# Substitutions in a nanobody against a nuclear transport factor 2 family protein

The target is a nuclear transport factor 2 family protein from Cyanophyceae, the cyanobacteria. The binding site combines its N-terminal helices, a largely hydrophobic stretch of beta sheet and the neighboring loops.

Target sequence: MEAAINAHDIDAFVNCFANDFVGEQPVHPKRNVTGAEQVRKNWTGIFAQVPDLQAKLVAHTIAGDMGWSEWHWQGKHINSTEFNMRGVVVVGLRENTIAWARLYMEPVQSGSNAIL

Starting nanobody: QVQLVETGGGLVQPGGSLRLSCTASGFTLSGYDMNWVRQAPGKGLEWLSGIMKVFGAIYYADSVKGRFTISRDNAKNTLYLQMNSLQPDDTAVYFCAKGDAYRDSSGRYRISADYWGQGTQVTVSS

In silico complex, binder last:
Amino acid sequence: MEAAINAHDIDAFVNCFANDFVGEQPVHPKRNVTGAEQVRKNWTGIFAQVPDLQAKLVAHTIAGDMGWSEWHWQGKHINSTEFNMRGVVVVGLRENTIAWARLYMEPVQSGSNAIL
Amino acid sequence: QVQLVETGGGLVQPGGSLRLSCTASGFTLSGYDMNWVRQAPGKGLEWLSGIMKVFGAIYYADSVKGRFTISRDNAKNTLYLQMNSLQPDDTAVYFCAKGDAYRDSSGRYRISADYWGQGTQVTVSS
Repeated sequence: MEAAINAHDIDAFVNCFANDFVGEQPVHPKRNVTGAEQVRKNWTGIFAQVPDLQAKLVAHTIAGDMGWSEWHWQGKHINSTEFNMRGVVVVGLRENTIAWARLYMEPVQSGSNAIL
Repeated sequence: QVQLVETGGGLVQPGGSLRLSCTASGFTLSGYDMNWVRQAPGKGLEWLSGIMKVFGAIYYADSVKGRFTISRDNAKNTLYLQMNSLQPDDTAVYFCAKGDAYRDSSGRYRISADYWGQGTQVTVSS
């Protein structure tokens, strides 16, 4: 999964997802995704918009049929703005394939006061 | 034209080590479940280890756990098996395979692979 993103290999990336995949972004619910073909469309667009995109799997664990992962995605948009995302992705696994996900990925902010 | 090519087999003394390589072409191996399997003379296939496409989760058969280490180099599109503390009963042809590993009803690991390498011979003998 990490290496498929870093190779910009859309076929290898989409192969991690079930055909009936359900993806949620609970903080941004209008970004919900249904099906592996929607994943393909969305990430084909991401690779085109951020041609130097690199992903790091910072930490992960798998417990039963659930996985928890921490990510850092970095690159530069074709419009020269920074693409810098950090967060957590929770997944449900079925036969070593992602059947559902909840994404908590957000842009890294600068110049903000600390909350904690 | 998916291809898998194993290398690194040979003759080794008991207690010795070998590292097997499997170079993939025609696909990015990190997007798929990848496995090592062996066949000893006159025996069936034995699943040894796998790296899963999601998060790179790693599994081992009990027979090799602690002695063998699976890894991959994504830049080289290559799967590895580091084999330590080799014994004569590790003598086999070793294959890499692209496909799913699953447990059958008896709890044994099985593999449903769509592509296999040609295999590399490992012989452990004094």

Every structure and verdict here comes from computation, and no affinity has been measured. Residues are numbered sequentially along each chain, without an antibody numbering scheme.

In the starting model, the nanobody's first binding loop, CDR1, lies along target Asp9, Ala12 and Asn15, while CDR2 reaches the sheet around target Trp71 and Leu93. Each variant is built from and compared with the reference, the best design so far, which begins as the starting nanobody.

## 1. Position 52

What happens with aspartate in place of Met52 in CDR2?

Prediction: Computed binding goes down sharply. Met52 rests against target Asn96, whereas the aspartate variant cannot be placed reliably on the target. A short, charged side chain is probably a poor stand-in for methionine's flexible, nonpolar one.

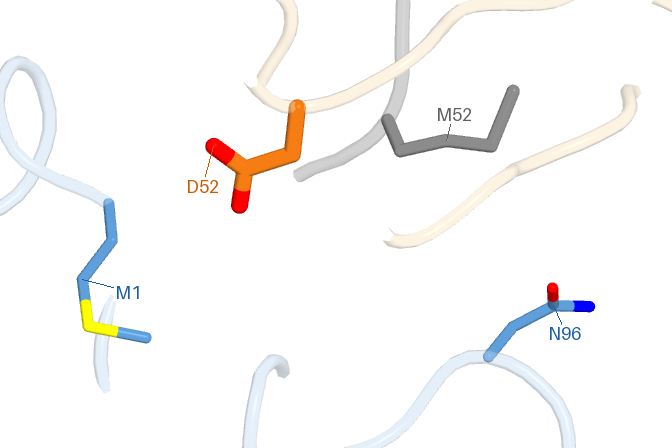
Aspartate in place of Met52 near target Met1 and Asn96, with the old side chain gray, the new one orange and target residues blue. Dashes in these pictures mark polar contacts in a single prediction; some don't hold up in repeat predictions, and the text doesn't count them.

## 2. Position 33

How does tyrosine in place of Asp33 in CDR1 fare?

Prediction: The substitution is predicted to be severely damaging. Asp33 only grazes target Asn96, yet with tyrosine the model finds no convincing complex. So light a contact does not explain the loss, though aspartate's charge or shape may matter locally.

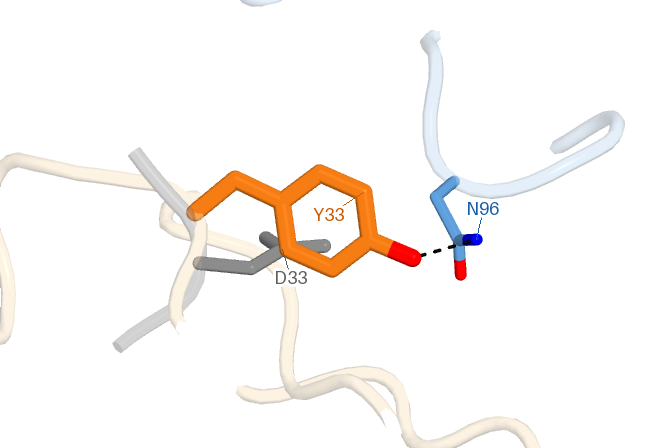
Tyrosine in place of Asp33, beside target Asn96.

## 3. Position 30

What is the effect of lysine in place of Ser30 in CDR1?

Prediction: Predicted binding is reduced. Ser30 shares a backbone-to-backbone hydrogen bond with target Met1, and with lysine the binding geometry becomes uncertain. Lysine has the same backbone groups, so the likelier trouble is its charged side chain near the nonpolar target residues Ala3 and Ala4.

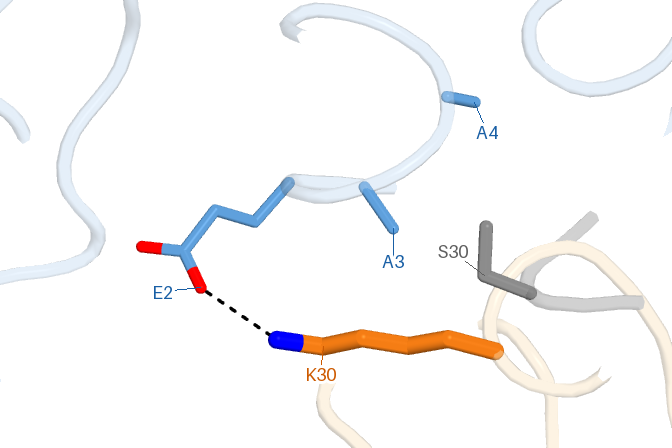
Lysine in place of Ser30, with target Glu2, Ala3 and Ala4.

## 4. Position 100

What follows from tyrosine in place of Asp100 in CDR3?

Prediction: Computed binding goes up greatly, and this variant becomes the reference. Asp100 has no lasting contact with the target, while tyrosine lies against target Glu95 and Asn96. The ring offers a broad packing surface, and removing a negative charge near Glu95 may also relieve repulsion.

Elsewhere, binder Met52 gains contact with target Ile62. Binder Ser30 loses its backbone bond to target Met1, and the nanobody's framework residue Asn74 leaves target Ala3.

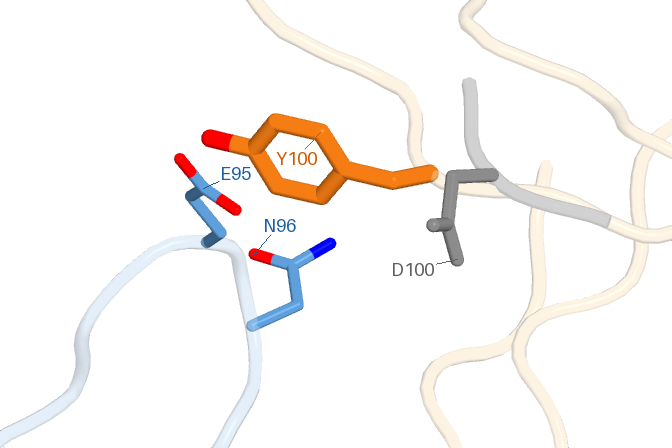
Tyrosine in place of Asp100, with target Glu95 and Asn96.

## 5. Position 33

What does serine in place of Asp33 do?

Prediction: It is predicted to impair binding severely. In the current reference, Asp33 forms a hydrogen bond with target Asn96. Serine makes one too, but binder Lys53 loses its hydrogen bond to target Thr97. The carboxylate may help organize nearby side chains, a job that a neutral hydroxyl would do less well.

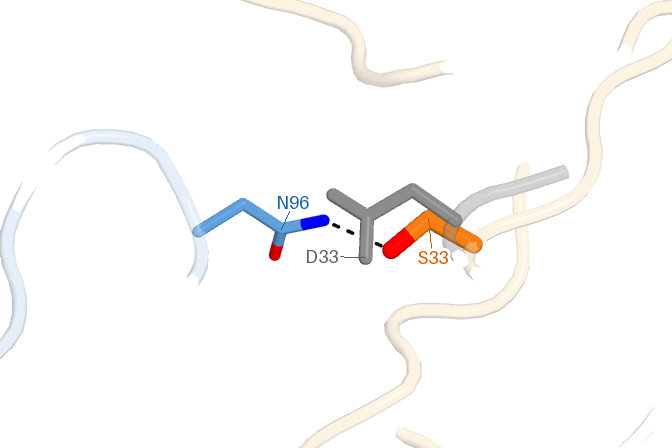
Serine in place of Asp33, beside target Asn96.

## 6. Position 53

How does binding respond to tyrosine in place of Lys53 in CDR2?

Prediction: The change is computed to be highly unfavorable. Lys53 bonds backbone to backbone with target Met1, lies against target Asn15, Cys16 and Thr97, and forms a hydrogen bond with Thr97. Tyrosine yields no dependable bound arrangement. A rigid ring probably cannot follow the path of lysine's slender chain or replace its charged tip.

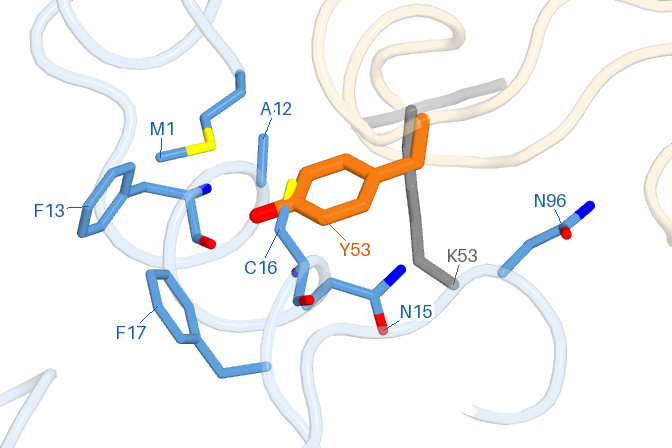
Tyrosine in place of Lys53, overlaid on the reference pose near target Met1, Asn15, Cys16 and Asn96.

## 7. Positions 31 and 59

What comes of isoleucine in place of Gly31 together with asparagine in place of Tyr59?

Prediction: Computed binding goes down. The backbone hydrogen bond from Gly31 to target Asn15 gives way to isoleucine packing against target Ala3, Ala4 and Ala12. Asn59 loses the faint touch of Tyr59 on target Ile62.

Binder Asp33 and Ala57 gain packing with target Asn96 and Ile62, respectively. However, binder Thr28 loses its hydrogen bond to target Asp9, and binder Tyr32 and Met52 part from target Asn15 and Ile62. The new contacts apparently do not repay the losses, although neither substitution can be blamed alone.

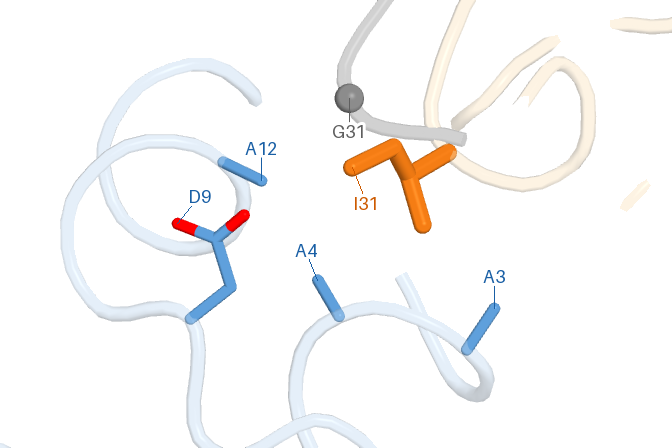
Isoleucine in place of Gly31, with target Ala3, Ala4, Asp9 and Ala12.

## 8. Positions 55 and 100

What happens with serine in place of both Phe55 and Tyr100?

Prediction: Predicted binding is greatly reduced. Phe55 sits among target Leu57, His60, Ile62, Gly67, Ser69, Trp71 and Val91, and Tyr100 covers target Glu95 and Asn96. Without the two rings, no credible complex emerges. Serine is presumably too small and polar for the hydrophobic patch on the sheet, but the paired change leaves each position's share unknown.

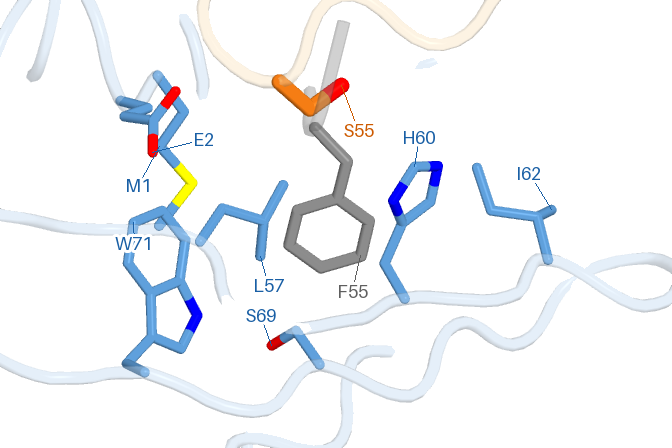
Serine in place of Phe55, overlaid on the reference pose near target Leu57, His60, Ile62, Ser69 and Trp71.

## 9. Position 57

How does aspartate in place of Ala57 in CDR2 fare?

Prediction: The substitution is predicted to be advantageous, and it joins Tyr100 in the reference. Alanine merely brushes target His60 and Ile62, whereas aspartate packs against His60 and forms a hydrogen bond with it. A carboxylate is a good acceptor for a histidine ring NH, which plausibly explains the gain.

Binder Val54 also gains a backbone bond to target Met1. Packing is lost between binder Met52, Lys53 and Phe55 and target Ile62, Asn15 and Gly67, respectively.

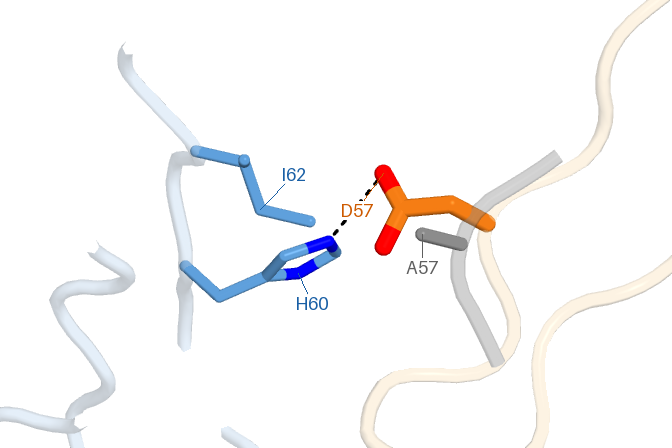
Aspartate in place of Ala57, with target His60 and Ile62.

## 10. Position 113

What is the effect of glycine in place of Ala113 in CDR3?

Prediction: Computed binding goes down steeply. Ala113 makes no persistent contact with the target, yet the glycine variant has no well-defined bound position. Contacts do not account for this. Glycine may loosen the loop or remove a methyl group that supports its shape.

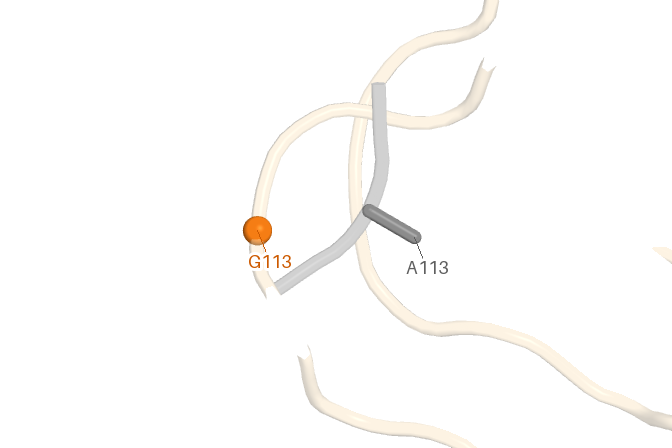
Glycine in place of Ala113, overlaid on the reference pose, with no target residue near enough to draw.

## 11. Position 100

What follows from aspartate in place of Tyr100, restoring the starting residue?

Prediction: The reversal is predicted to be very damaging. It removes the ring that lies against target Glu95 and Asn96, and the model no longer settles on a complex. This agrees with variant 4 and suggests that binder Asp57 cannot make up for the change.

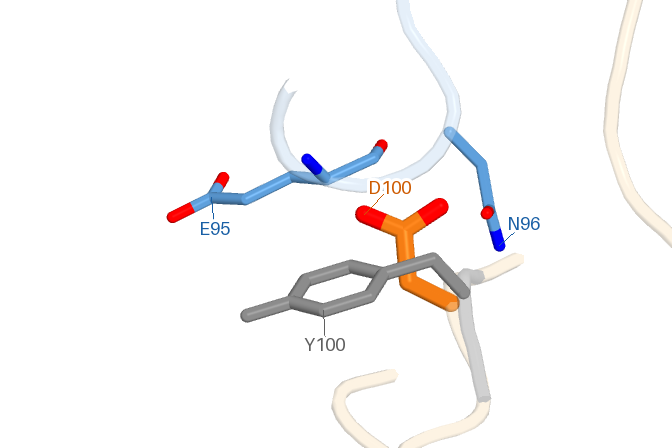
Aspartate in place of Tyr100, overlaid on the reference pose beside target Glu95 and Asn96.

## 12. Positions 28 and 30

What comes of serine in place of Thr28 together with isoleucine in place of Ser30?

Prediction: Predicted binding is improved, and both substitutions pass into the reference. Ser28 keeps the hydrogen bond to target Asp9 but gives up threonine's packing there. Ser30 only skims target Ala3, while Ile30 settles against target Ala3, Ala4 and Ala12.

Covering these alanines with a hydrophobic side chain is a plausible benefit, though neither substitution is tested alone. Ile31 reaches the same patch in variant 7, but here binder Gly31 and its bond to target Asn15 are preserved.

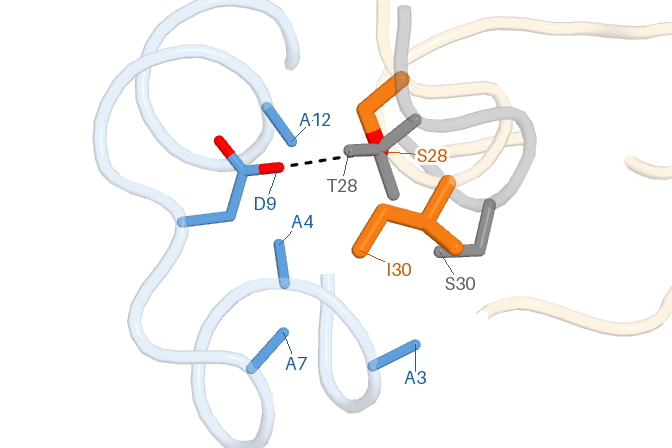
Serine in place of Thr28 and isoleucine in place of Ser30, with target Ala3, Ala4, Ala7, Asp9 and Ala12.

## 13. Position 33

What does tyrosine in place of Asp33 do in the current reference?

Prediction: It is computed to be strongly unfavorable, as in variant 2. Asp33 both packs against target Asn96 and forms a hydrogen bond with it, and tyrosine retains only the packing. Since serine also fares badly despite keeping a hydrogen bond, the position seems to need aspartate's particular combination of charge and shape.

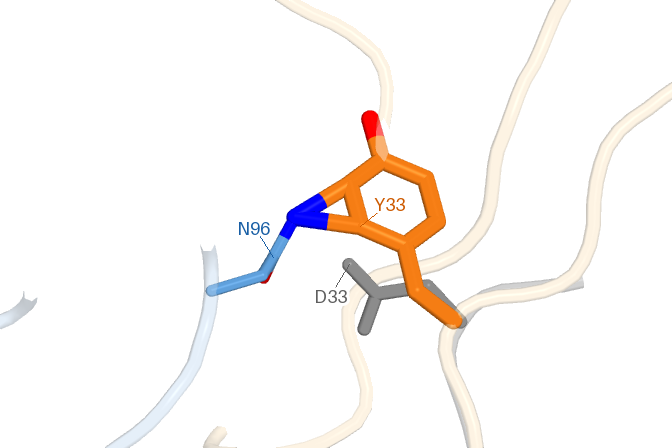
Tyrosine in place of Asp33, next to target Asn96.

## 14. Position 54

How does binding respond to tryptophan in place of Val54 in CDR2?

Prediction: Tryptophan is predicted to impair binding greatly. Val54 nestles against target Leu93 and Ile98 while its backbone bonds to that of target Met1. The variant gives no trustworthy model of the complex. Both side chains are hydrophobic, so the likely problem is a bulky indole in a space suited to valine.

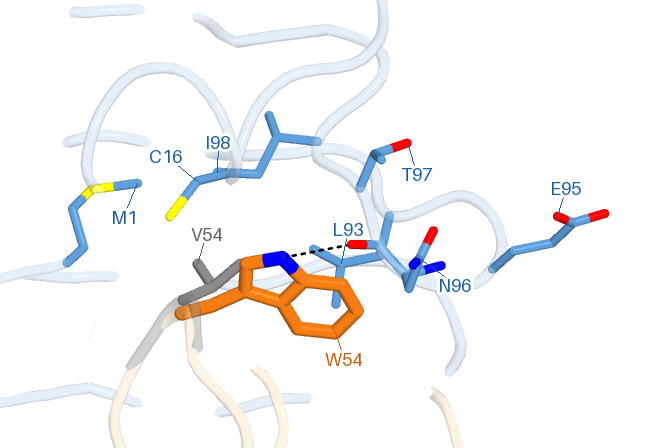
Tryptophan in place of Val54, among target residues including Met1, Cys16, Leu93 and Ile98.

## 15. Position 59

What happens with glutamate in place of Tyr59 in CDR2?

Prediction: Predicted binding is essentially unchanged, and the reference keeps tyrosine. Tyr59 scarcely reaches target Ile62, and glutamate makes no stable contact. The position appears peripheral enough to accept very different chemistry.

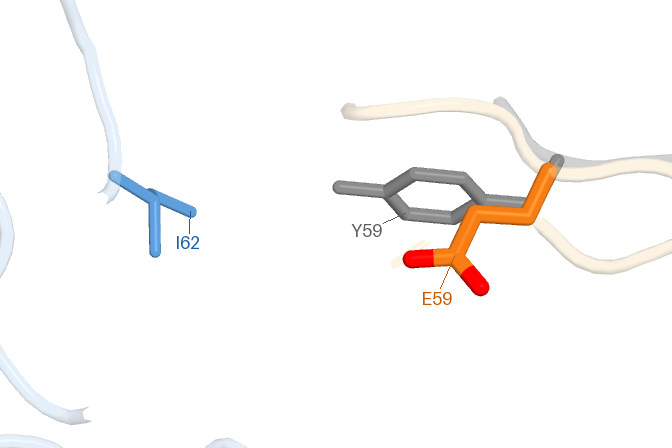
Glutamate in place of Tyr59, near target Ile62.

## 16. Positions 31 and 32

How do serine in place of Gly31 and valine in place of Tyr32 fare together?

Prediction: Computed binding goes down markedly. Ser31 touches target Ala12 but lacks glycine's backbone hydrogen bond to target Asn15, and Val32 loses tyrosine's packing against that same asparagine. Farther away, binder Phe55 and Asp57 lose packing with target Trp71 and His60, respectively. Releasing Asn15 may shift the wider interface, but the two substitutions' effects cannot be separated.

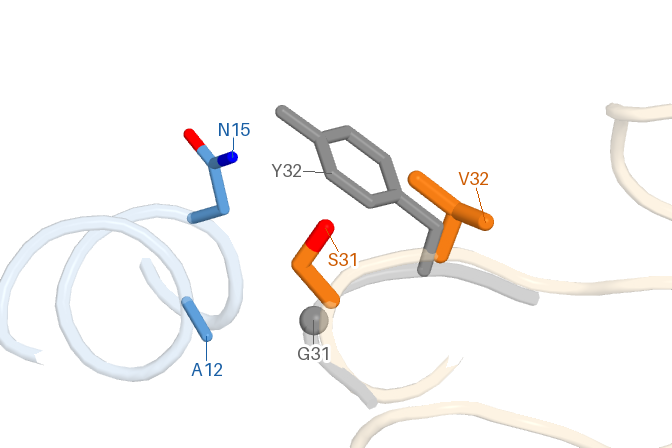
Serine in place of Gly31 and valine in place of Tyr32, with target Ala12 and Asn15.

## 17. Position 30

What is the effect of phenylalanine in place of Ile30?

Prediction: The substitution is predicted to be tolerated, with no clear gain, so isoleucine stays. Phenylalanine keeps the contacts with target Ala3, Ala4 and Ala12 and extends to target Ala7 and Asp9. The patch evidently has room for a larger hydrophobic group, but isoleucine may already capture most of the benefit.

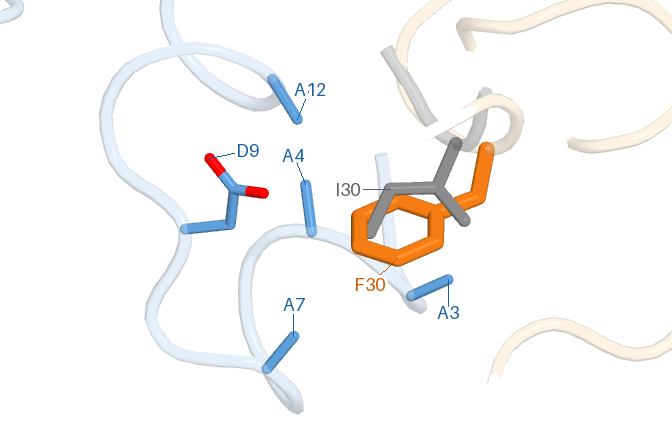
Phenylalanine in place of Ile30, with target Ala3, Ala4, Ala7, Asp9 and Ala12.

## The best design

Variant 12 ranks best overall, with a confidently modelled interface and predicted binding greatly improved over the start. It carries serine in place of Thr28, isoleucine in place of Ser30, aspartate in place of Ala57 and tyrosine in place of Asp100.

Final nanobody: QVQLVETGGGLVQPGGSLRLSCTASGFSLIGYDMNWVRQAPGKGLEWLSGIMKVFGDIYYADSVKGRFTISRDNAKNTLYLQMNSLQPDDTAVYFCAKGYAYRDSSGRYRISADYWGQGTQVTVSS

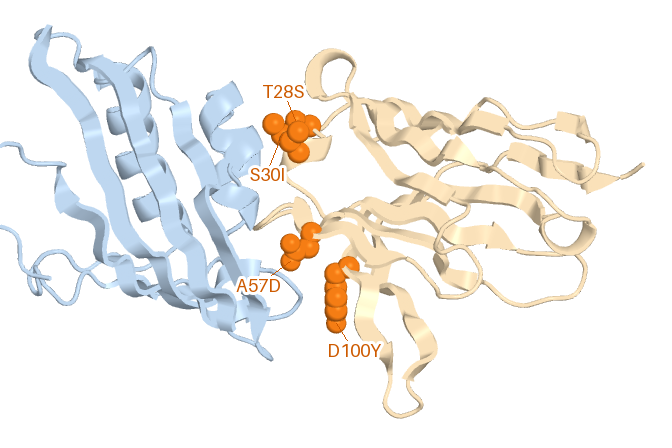
The final complex, with the target pale blue, the nanobody pale orange and side chains that differ from the start as orange spheres.

## What this target wants from a binder

The predictions favor a CDR2 that fits the target's sheet closely. In the best model, aromatic Phe55 covers the patch around target Trp71, and compact, hydrophobic Val54 meets target Leu93 and Ile98. Around them, flexible Met52 lies against target Asn96, slender Lys53 bonds to target Thr97, and Asp57 offers an acceptor to target His60.

In CDR1, the favored arrangement has a hydroxyl at position 28 for target Asp9 and a hydrophobic residue at position 30 for the alanine patch. It keeps Gly31 and Tyr32 against target Asn15, and Asp33 bonded to target Asn96. In CDR3, tyrosine at position 100 is favored beside target Glu95 and Asn96. The evidence for binder positions 28, 31, 32 and 55 is less direct, since they change only in pairs.

The predictions argue against aspartate at binder position 52 or 100, lysine at 30, large rings at 53 or 54, and serine or tyrosine at 33. They also disfavor glycine at 113, although the alanine there has no steady contact with the target. Overall, they favor adding well-matched contacts while keeping the hydrogen bonds to target Asp9, Asn15, Asn96 and Thr97.